Engineer: The target is an HTH marR-type domain-containing protein from Pseudomonadota: MPIRSKCACTRVRRAARVLTSLYDEALATTGLTIAQFALLRAVGRLETPNVSELAEEMALERSTLGRNVLVLQRMRLLDVTEGDDLRARRITMTTRAQRLVSSCLPKWEQAQRKVEARLGKEGVSTLFGLLERLEAVT

The starting nanobody, numbered sequentially along its chain, is: QVQLVETGGGLVQPGGSLRLSCTASGFSSRIQFMTWYRQAPGKQRELVAVIDTKFGPINYTDSVRGRFTISRDNTKNMVYLQMNSLKPEDTAVYYCNVDLRYSWGQGTQVTVSS

Backbone model:
Amino acid sequence: MPIRSKCACTRVRRAARVLTSLYDEALATTGLTIAQFALLRAVGRLETPNVSELAEEMALERSTLGRNVLVLQRMRLLDVTEGDDLRARRITMTTRAQRLVSSCLPKWEQAQRKVEARLGKEGVSTLFGLLERLEAVT
Amino acid sequence: QVQLVETGGGLVQPGGSLRLSCTASGFSSRIQFMTWYRQAPGKQRELVAVIDTKFGPINYTDSVRGRFTISRDNTKNMVYLQMNSLKPEDTAVYYCNVDLRYSWGQGTQVTVSS
């Protein structure tokens, strides 16, 4: 076994890449990546967010979020209101996106079951608690 | 903090019916999906039914299709699972969930036994 890094950031980033691959594989037939699914879900939770609100929700830089929104807009999964002030523009899910996200749920659940099988219910609960504590670090 | 309370479980004979209820509270707004899961002893929790708050029922696991009906109260954040033609393999603890959160209630026990 290779020696694992003591760097918390390195460890979390490696785990995130592994999970991303797992969820992307589960969603492969849907045409969505896990990142796209998560972004669409965030828009649904916030209803009509602007770019700043959505970036804060996703913990992403505004420029990265803007590029991701543009991709989904081109896929006809998001609508963005017109206007000169980009920060005031509102983002909504299309009906097509709402149906697509709903149809992804059984596949997303397959990935969730694999994680739970590896960690156990208690392991998942512990992980989420630890992640929440890490996210509170300033 | 979201709280989920499942009720309506019990002991029934094969072929019987039960109606499960779930109340979701402690959320600020905007529930998109409500779901029922179940977990039999020694097995992983499995998805049973999903309802989209806008489009209605969207999925059932194959083993319950035609026997179970998911529904919700349009004016409240409540979801129901009508279970008909119950079979011993439906024996499990049933859980509801909202918007794919990893937050679980105590569940409600359904036991189908003669």

Analyst: All structures and changes in binding here are a model's predictions, not experimental observations.

Engineer: What does D99G do in the binder's CDR3?

Analyst: It makes the design less likely to bind, by the model. D99 forms a salt bridge and a backbone hydrogen bond with target R41. Glycine removes the charge and makes the backbone more flexible, and either could hurt, but the variant has no reliable pose to inspect. The starting design remains the running best.

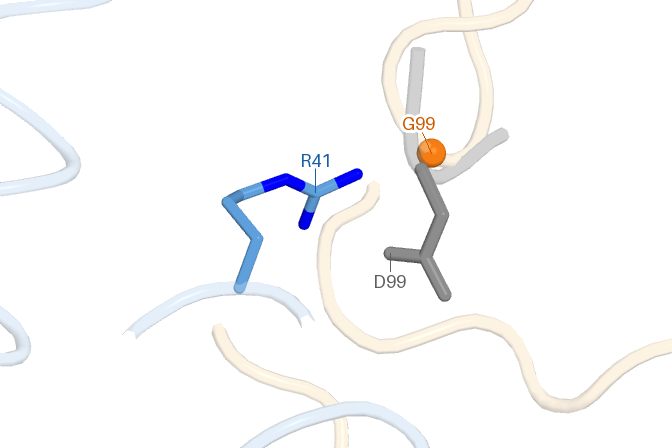
D99G beside target R41, with the old side chain gray, the new one orange and target residues blue. The close-ups each come from a single predicted structure, whose polar contacts are dashed; the text follows the consensus of the predictions, so the two can differ.

Engineer: And D52L, in CDR2?

Analyst: The model rates this less likely to bind too, so D52 stays. The aspartate hydrogen-bonds to target S102, which a leucine side chain cannot do. That is a plausible cause, though the variant's placement is uncertain.

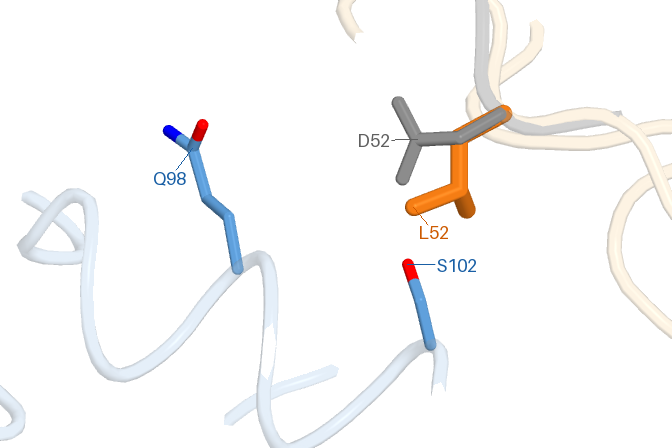
D52L near target Q98 and S102, with the variant laid onto the earlier pose.

Engineer: What about Y102D in CDR3?

Analyst: The predicted likelihood of binding is about unchanged, and the replacement is not kept. Tyrosine rests against target V124 and F128, whereas aspartate only grazes F128. Binder L47 also trades target P106 for E109. The tyrosine's packing seems to contribute little, or its loss is offset.

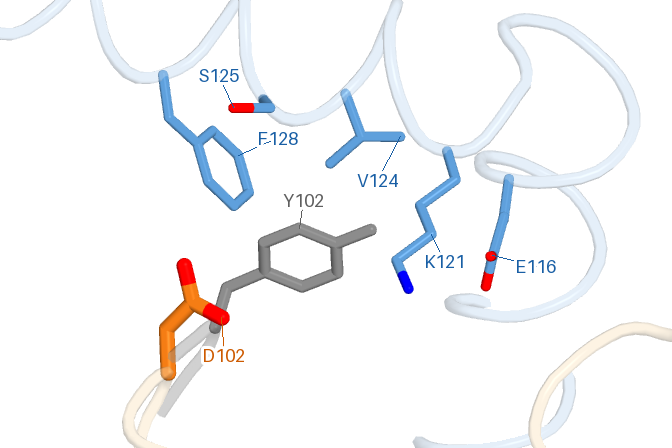
Y102D with target E116, K121, V124, S125 and F128.

Engineer: How does R30E+L100I fare, across CDR1 and CDR3?

Analyst: It is far less likely to bind, by the model, and is dropped. Binder R30 lies against target E47, and binder L100 against target F37, L105 and W108. Glutamate could repel E47, and isoleucine, branched near the backbone, may fit that hydrophobic patch poorly. With two replacements and no dependable pose, neither can be singled out.

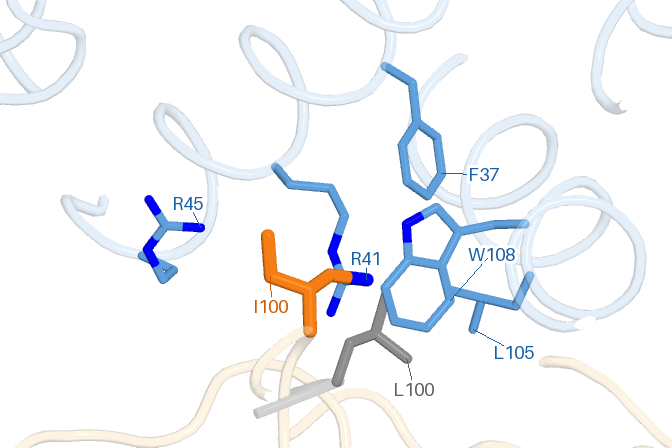
L100I among target F37, R41, R45, L105 and W108.

Engineer: What happens with D99N+L100W, both in CDR3?

Analyst: Binding becomes far less likely in the prediction, so neither is kept. Asparagine lacks the charge for the salt bridge to target R41, and tryptophan may be too bulky for leucine's place beside target L105 and W108. Both are inferences, as the model settles on no clear arrangement.

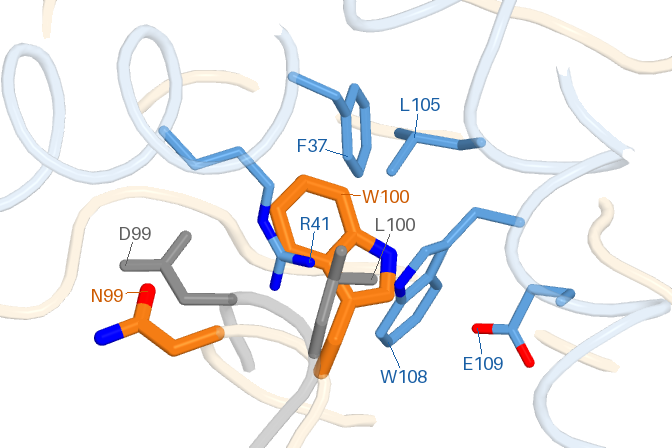
D99N+L100W with target F37, R41, L105, W108 and E109.

Engineer: And T53I+Y102W, in CDR2 and CDR3?

Analyst: By the model, this design is far more likely to bind, and it becomes the running best. Binder W102 keeps the tyrosine's contacts with target V124 and F128 and also reaches Q112 and E116, so its larger ring system spans more helical surface. Binder position 53 has no steady target contact before or after. That points toward tryptophan, but this round does not separate the two.

The pose also shifts. Binder K54 gains a salt bridge to target E47 and a hydrogen bond to the backbone of target G44, and binder L47 meets target E109. Binder R30, D52 and F55 lose their respective contacts with target E47, S102 and T95.

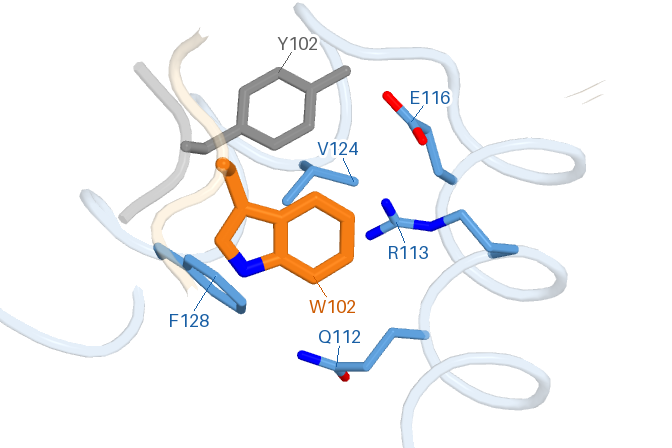
Y102W with target Q112, R113, E116, V124 and F128, the old binder laid onto the new pose.

Engineer: From there, what does P57A+W102E do?

Analyst: The model finds it far less likely to bind, and the running best stands. In CDR2, P57 sits against target Q98, R99 and S102, and alanine gives up its rigid ring. Glutamate replaces the broad face of binder W102 with a negative charge that could repel target E116. No trustworthy pose emerges, and either replacement could be responsible.

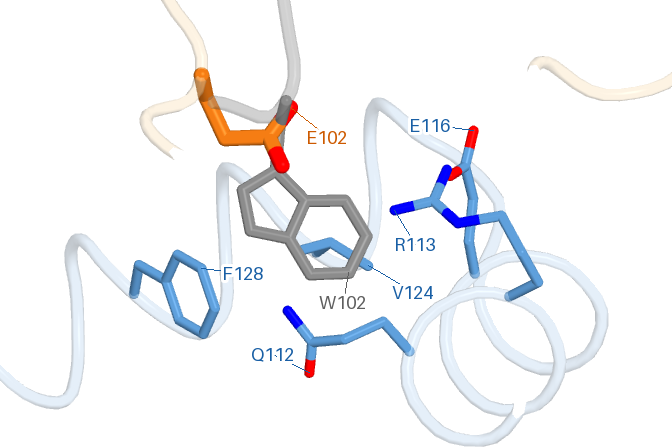
W102E with target Q112, R113, E116, V124 and F128.

Engineer: What about L100F in CDR3?

Analyst: That is more likely to bind, by the model, and joins T53I+Y102W in the running best. In the shifted pose, leucine contacts only target W108, while phenylalanine reaches L105, W108 and E109. A flat aromatic ring appears to cover this stretch of helix more fully.

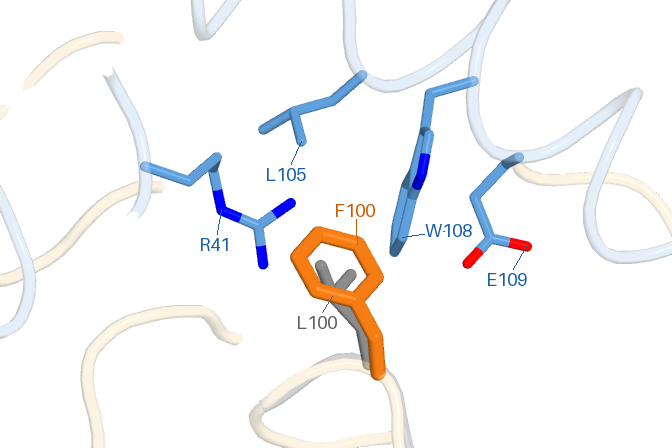
L100F with target R41, L105, W108 and E109.

Engineer: How does F55M do in CDR2?

Analyst: Predicted binding is far less likely, so F55 stays. Its ring lies against target G44 and Q98, whereas methionine merely brushes Q98. Binder K54 loses its hydrogen bond to target G44, and binder L47 and V50 lose target P106 and L105, respectively. New contacts from binder R30, I58 and N59 apparently do not compensate. A flexible chain may brace this loop less well than a ring.

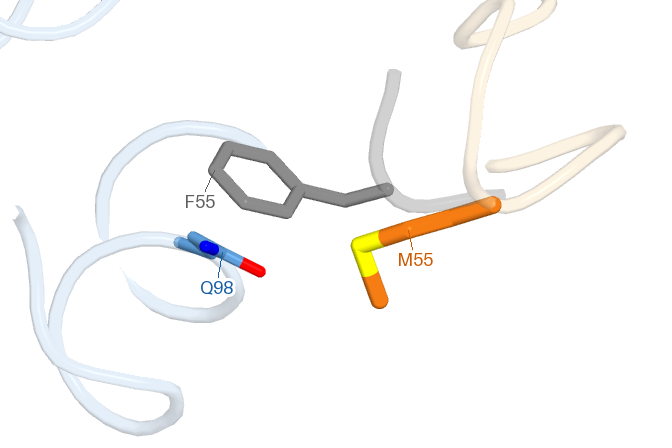
F55M beside target Q98, with the old binder laid onto the new pose.

Engineer: And P57T+N59Y, in the same loop?

Analyst: The pair is less likely to bind, by the model, and is set aside. Threonine only skims target Q98 and S102, losing proline's close fit, while binder position 59 moves from target S102 to P106. Binder W102 gains target V115, but the binder loses K54's salt bridge, V50's contact with target L105 and F100's with target E109. The cost cannot be assigned to either replacement alone.

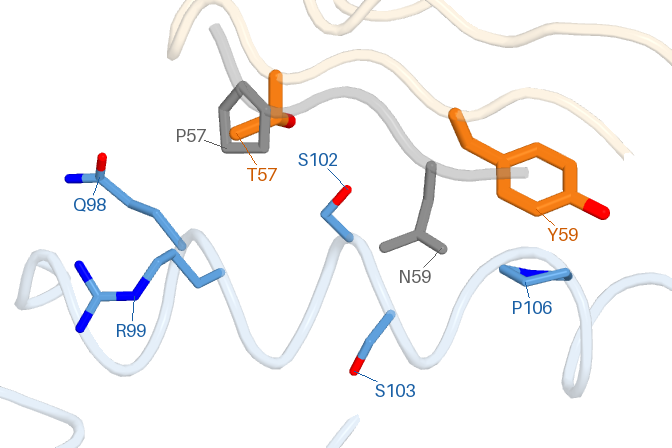
P57T+N59Y with target Q98, R99, S102, S103 and P106.

Engineer: What does W102K do on its own?

Analyst: It lowers the modelled likelihood of binding, so tryptophan remains. The packing against target Q112, E116, V124 and F128 disappears, and lysine's positive charge lands near target R113, where repulsion is plausible. Binder Q44 gains a hydrogen bond to that arginine's backbone, while binder F100 loses target E109. This supports a contribution from the tryptophan itself.

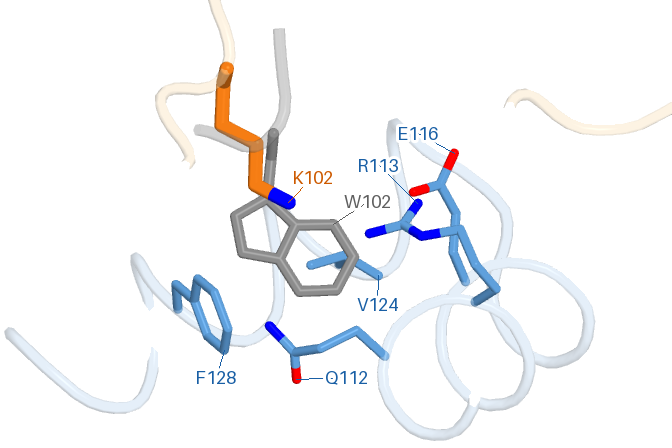
W102K with target Q112, R113, E116, V124 and F128.

Engineer: How about F100L+W102F in CDR3?

Analyst: Far less likely to bind, the model says, and neither is carried forward. Leucine again reaches only target W108. Phenylalanine at binder position 102 holds target Q112, V124 and F128 but misses E116. Both side chains shrink, and the reduced coverage seems to outweigh a new backbone hydrogen bond between binder R45 and target R113.

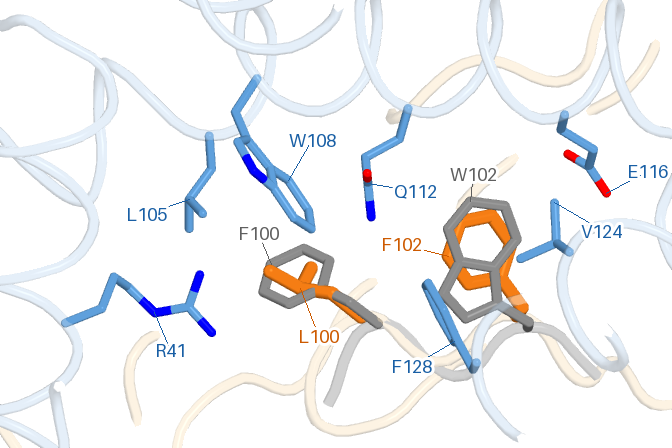
F100L+W102F with target R41, L105, W108, Q112, E116, V124 and F128.

Engineer: What is the result for F55L?

Analyst: The design comes out far less likely to bind in the model, leaving the running best unchanged. Leucine keeps target Q98 but loses G44, and binder P57 loses target R99. Hydrophobicity alone seems insufficient here. Because glycine has no side chain, target G44 may offer a flat surface that suits a ring.

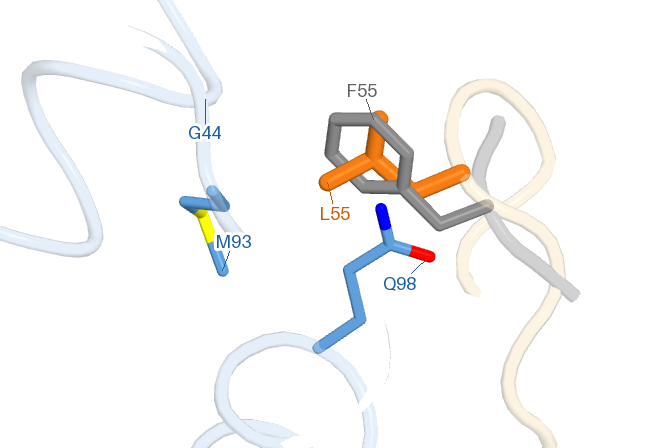
F55L with target G44, M93 and Q98.

Engineer: And F33R+I58Q, in CDR1 and CDR2?

Analyst: Together they make binding far less likely, by the model, and are discarded. Binder F33 leans on target L105, while binder I58 hardly reaches target S102. Arginine would bring a charge to a hydrophobic contact, near target R41. That makes F33R the likelier cause, but it is not isolated and the pose is unresolved.

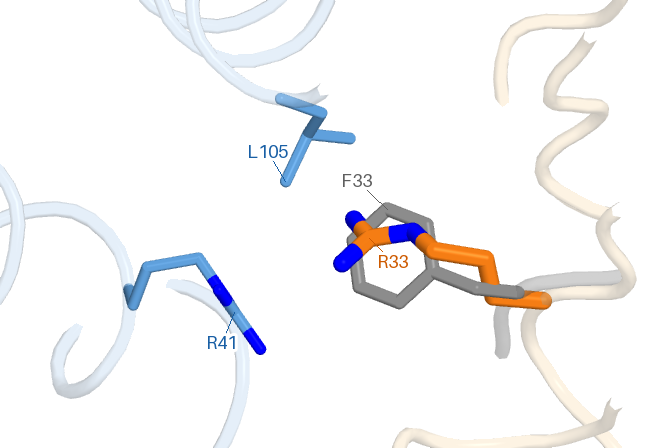
F33R near target R41 and L105, with the variant laid onto the earlier pose.

Engineer: What does F55Y do?

Analyst: The model rates it about as likely to bind as the running best, which keeps F55. Tyrosine holds target G44 and Q98 and adds M93, while binder P57 loses target R99. Beside methionine and leucine, this suggests that the aromatic ring is what matters, with the hydroxyl simply tolerated.

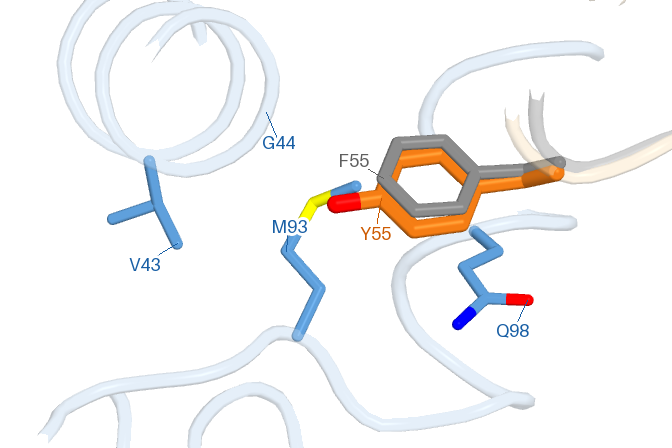
F55Y with target V43, G44, M93 and Q98.

Engineer: How does P57G fare?

Analyst: It is predicted less likely to bind, so proline stays. Proline's contacts with target Q98, R99 and S102 dwindle to a faint touch on S102, although binder Q44, N59 and W102 pick up target A117, P106 and V115, respectively. Proline probably supplies both packing surface and loop stiffness.

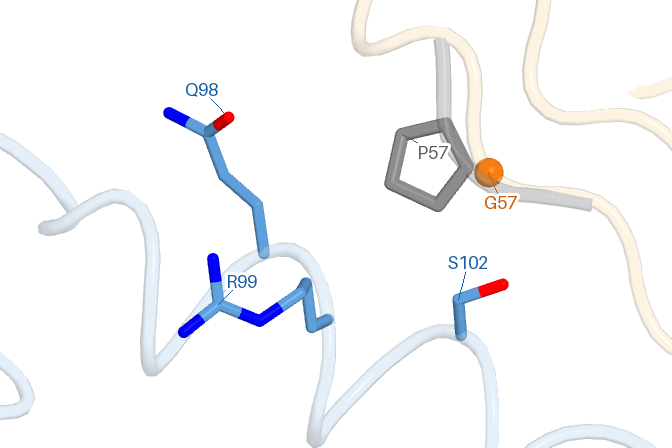
P57G with target Q98, R99 and S102.

Engineer: And F55T+F100L?

Analyst: By the model, it is far less likely to bind, and it is not adopted. It removes one ring from target G44 and Q98 and another from target L105, W108 and E109. The variant cannot be placed reliably, but the outcome agrees with the single replacements at both positions.

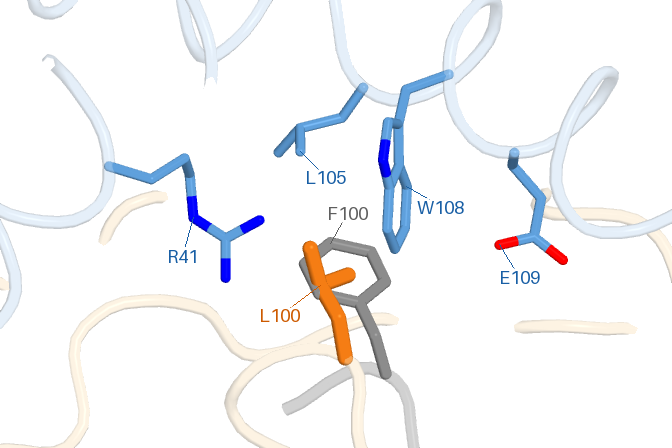
F100L with target R41, L105, W108 and E109.

Engineer: Which design is best overall?

Analyst: The one carrying T53I+L100F+Y102W, which has a confidently predicted interface and is far more likely to bind than the start, by the model: QVQLVETGGGLVQPGGSLRLSCTASGFSSRIQFMTWYRQAPGKQRELVAVIDIKFGPINYTDSVRGRFTISRDNTKNMVYLQMNSLKPEDTAVYYCNVDFRWSWGQGTQVTVSS

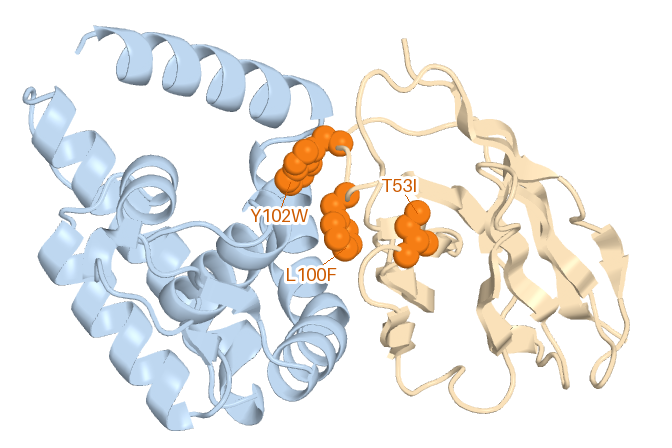
The whole final complex, with the target pale blue, the binder pale orange and the side chains of T53I+L100F+Y102W as orange spheres.

Engineer: What does this target want from a binder?

Analyst: The predictions favor aromatic side chains laid against its helices. In CDR3, that means phenylalanine at 100 on target L105, W108 and E109, and tryptophan at 102 across target Q112, E116, V124 and F128. In CDR2, they favor phenylalanine or tyrosine at 55 against target G44 and Q98, and proline at 57 against target Q98, R99 and S102. The contribution of binder I53 is unknown.

Around these, binder F33 and V50 cover target L105, and polar groups meet the target's glutamates. Binder R30 and K54 form salt bridges with target E47, binder R45 forms one with target E116, and binder Y37 hydrogen-bonds to target E109. No round isolates those residues.

The predictions argue against nonaromatic side chains at binder position 55, glycine at 57, a return to leucine at 100 and a charge in place of W102. They also favor keeping D52 over leucine and D99 over glycine, though that evidence comes from the starting pose, and neither aspartate retains its original contacts in the final one.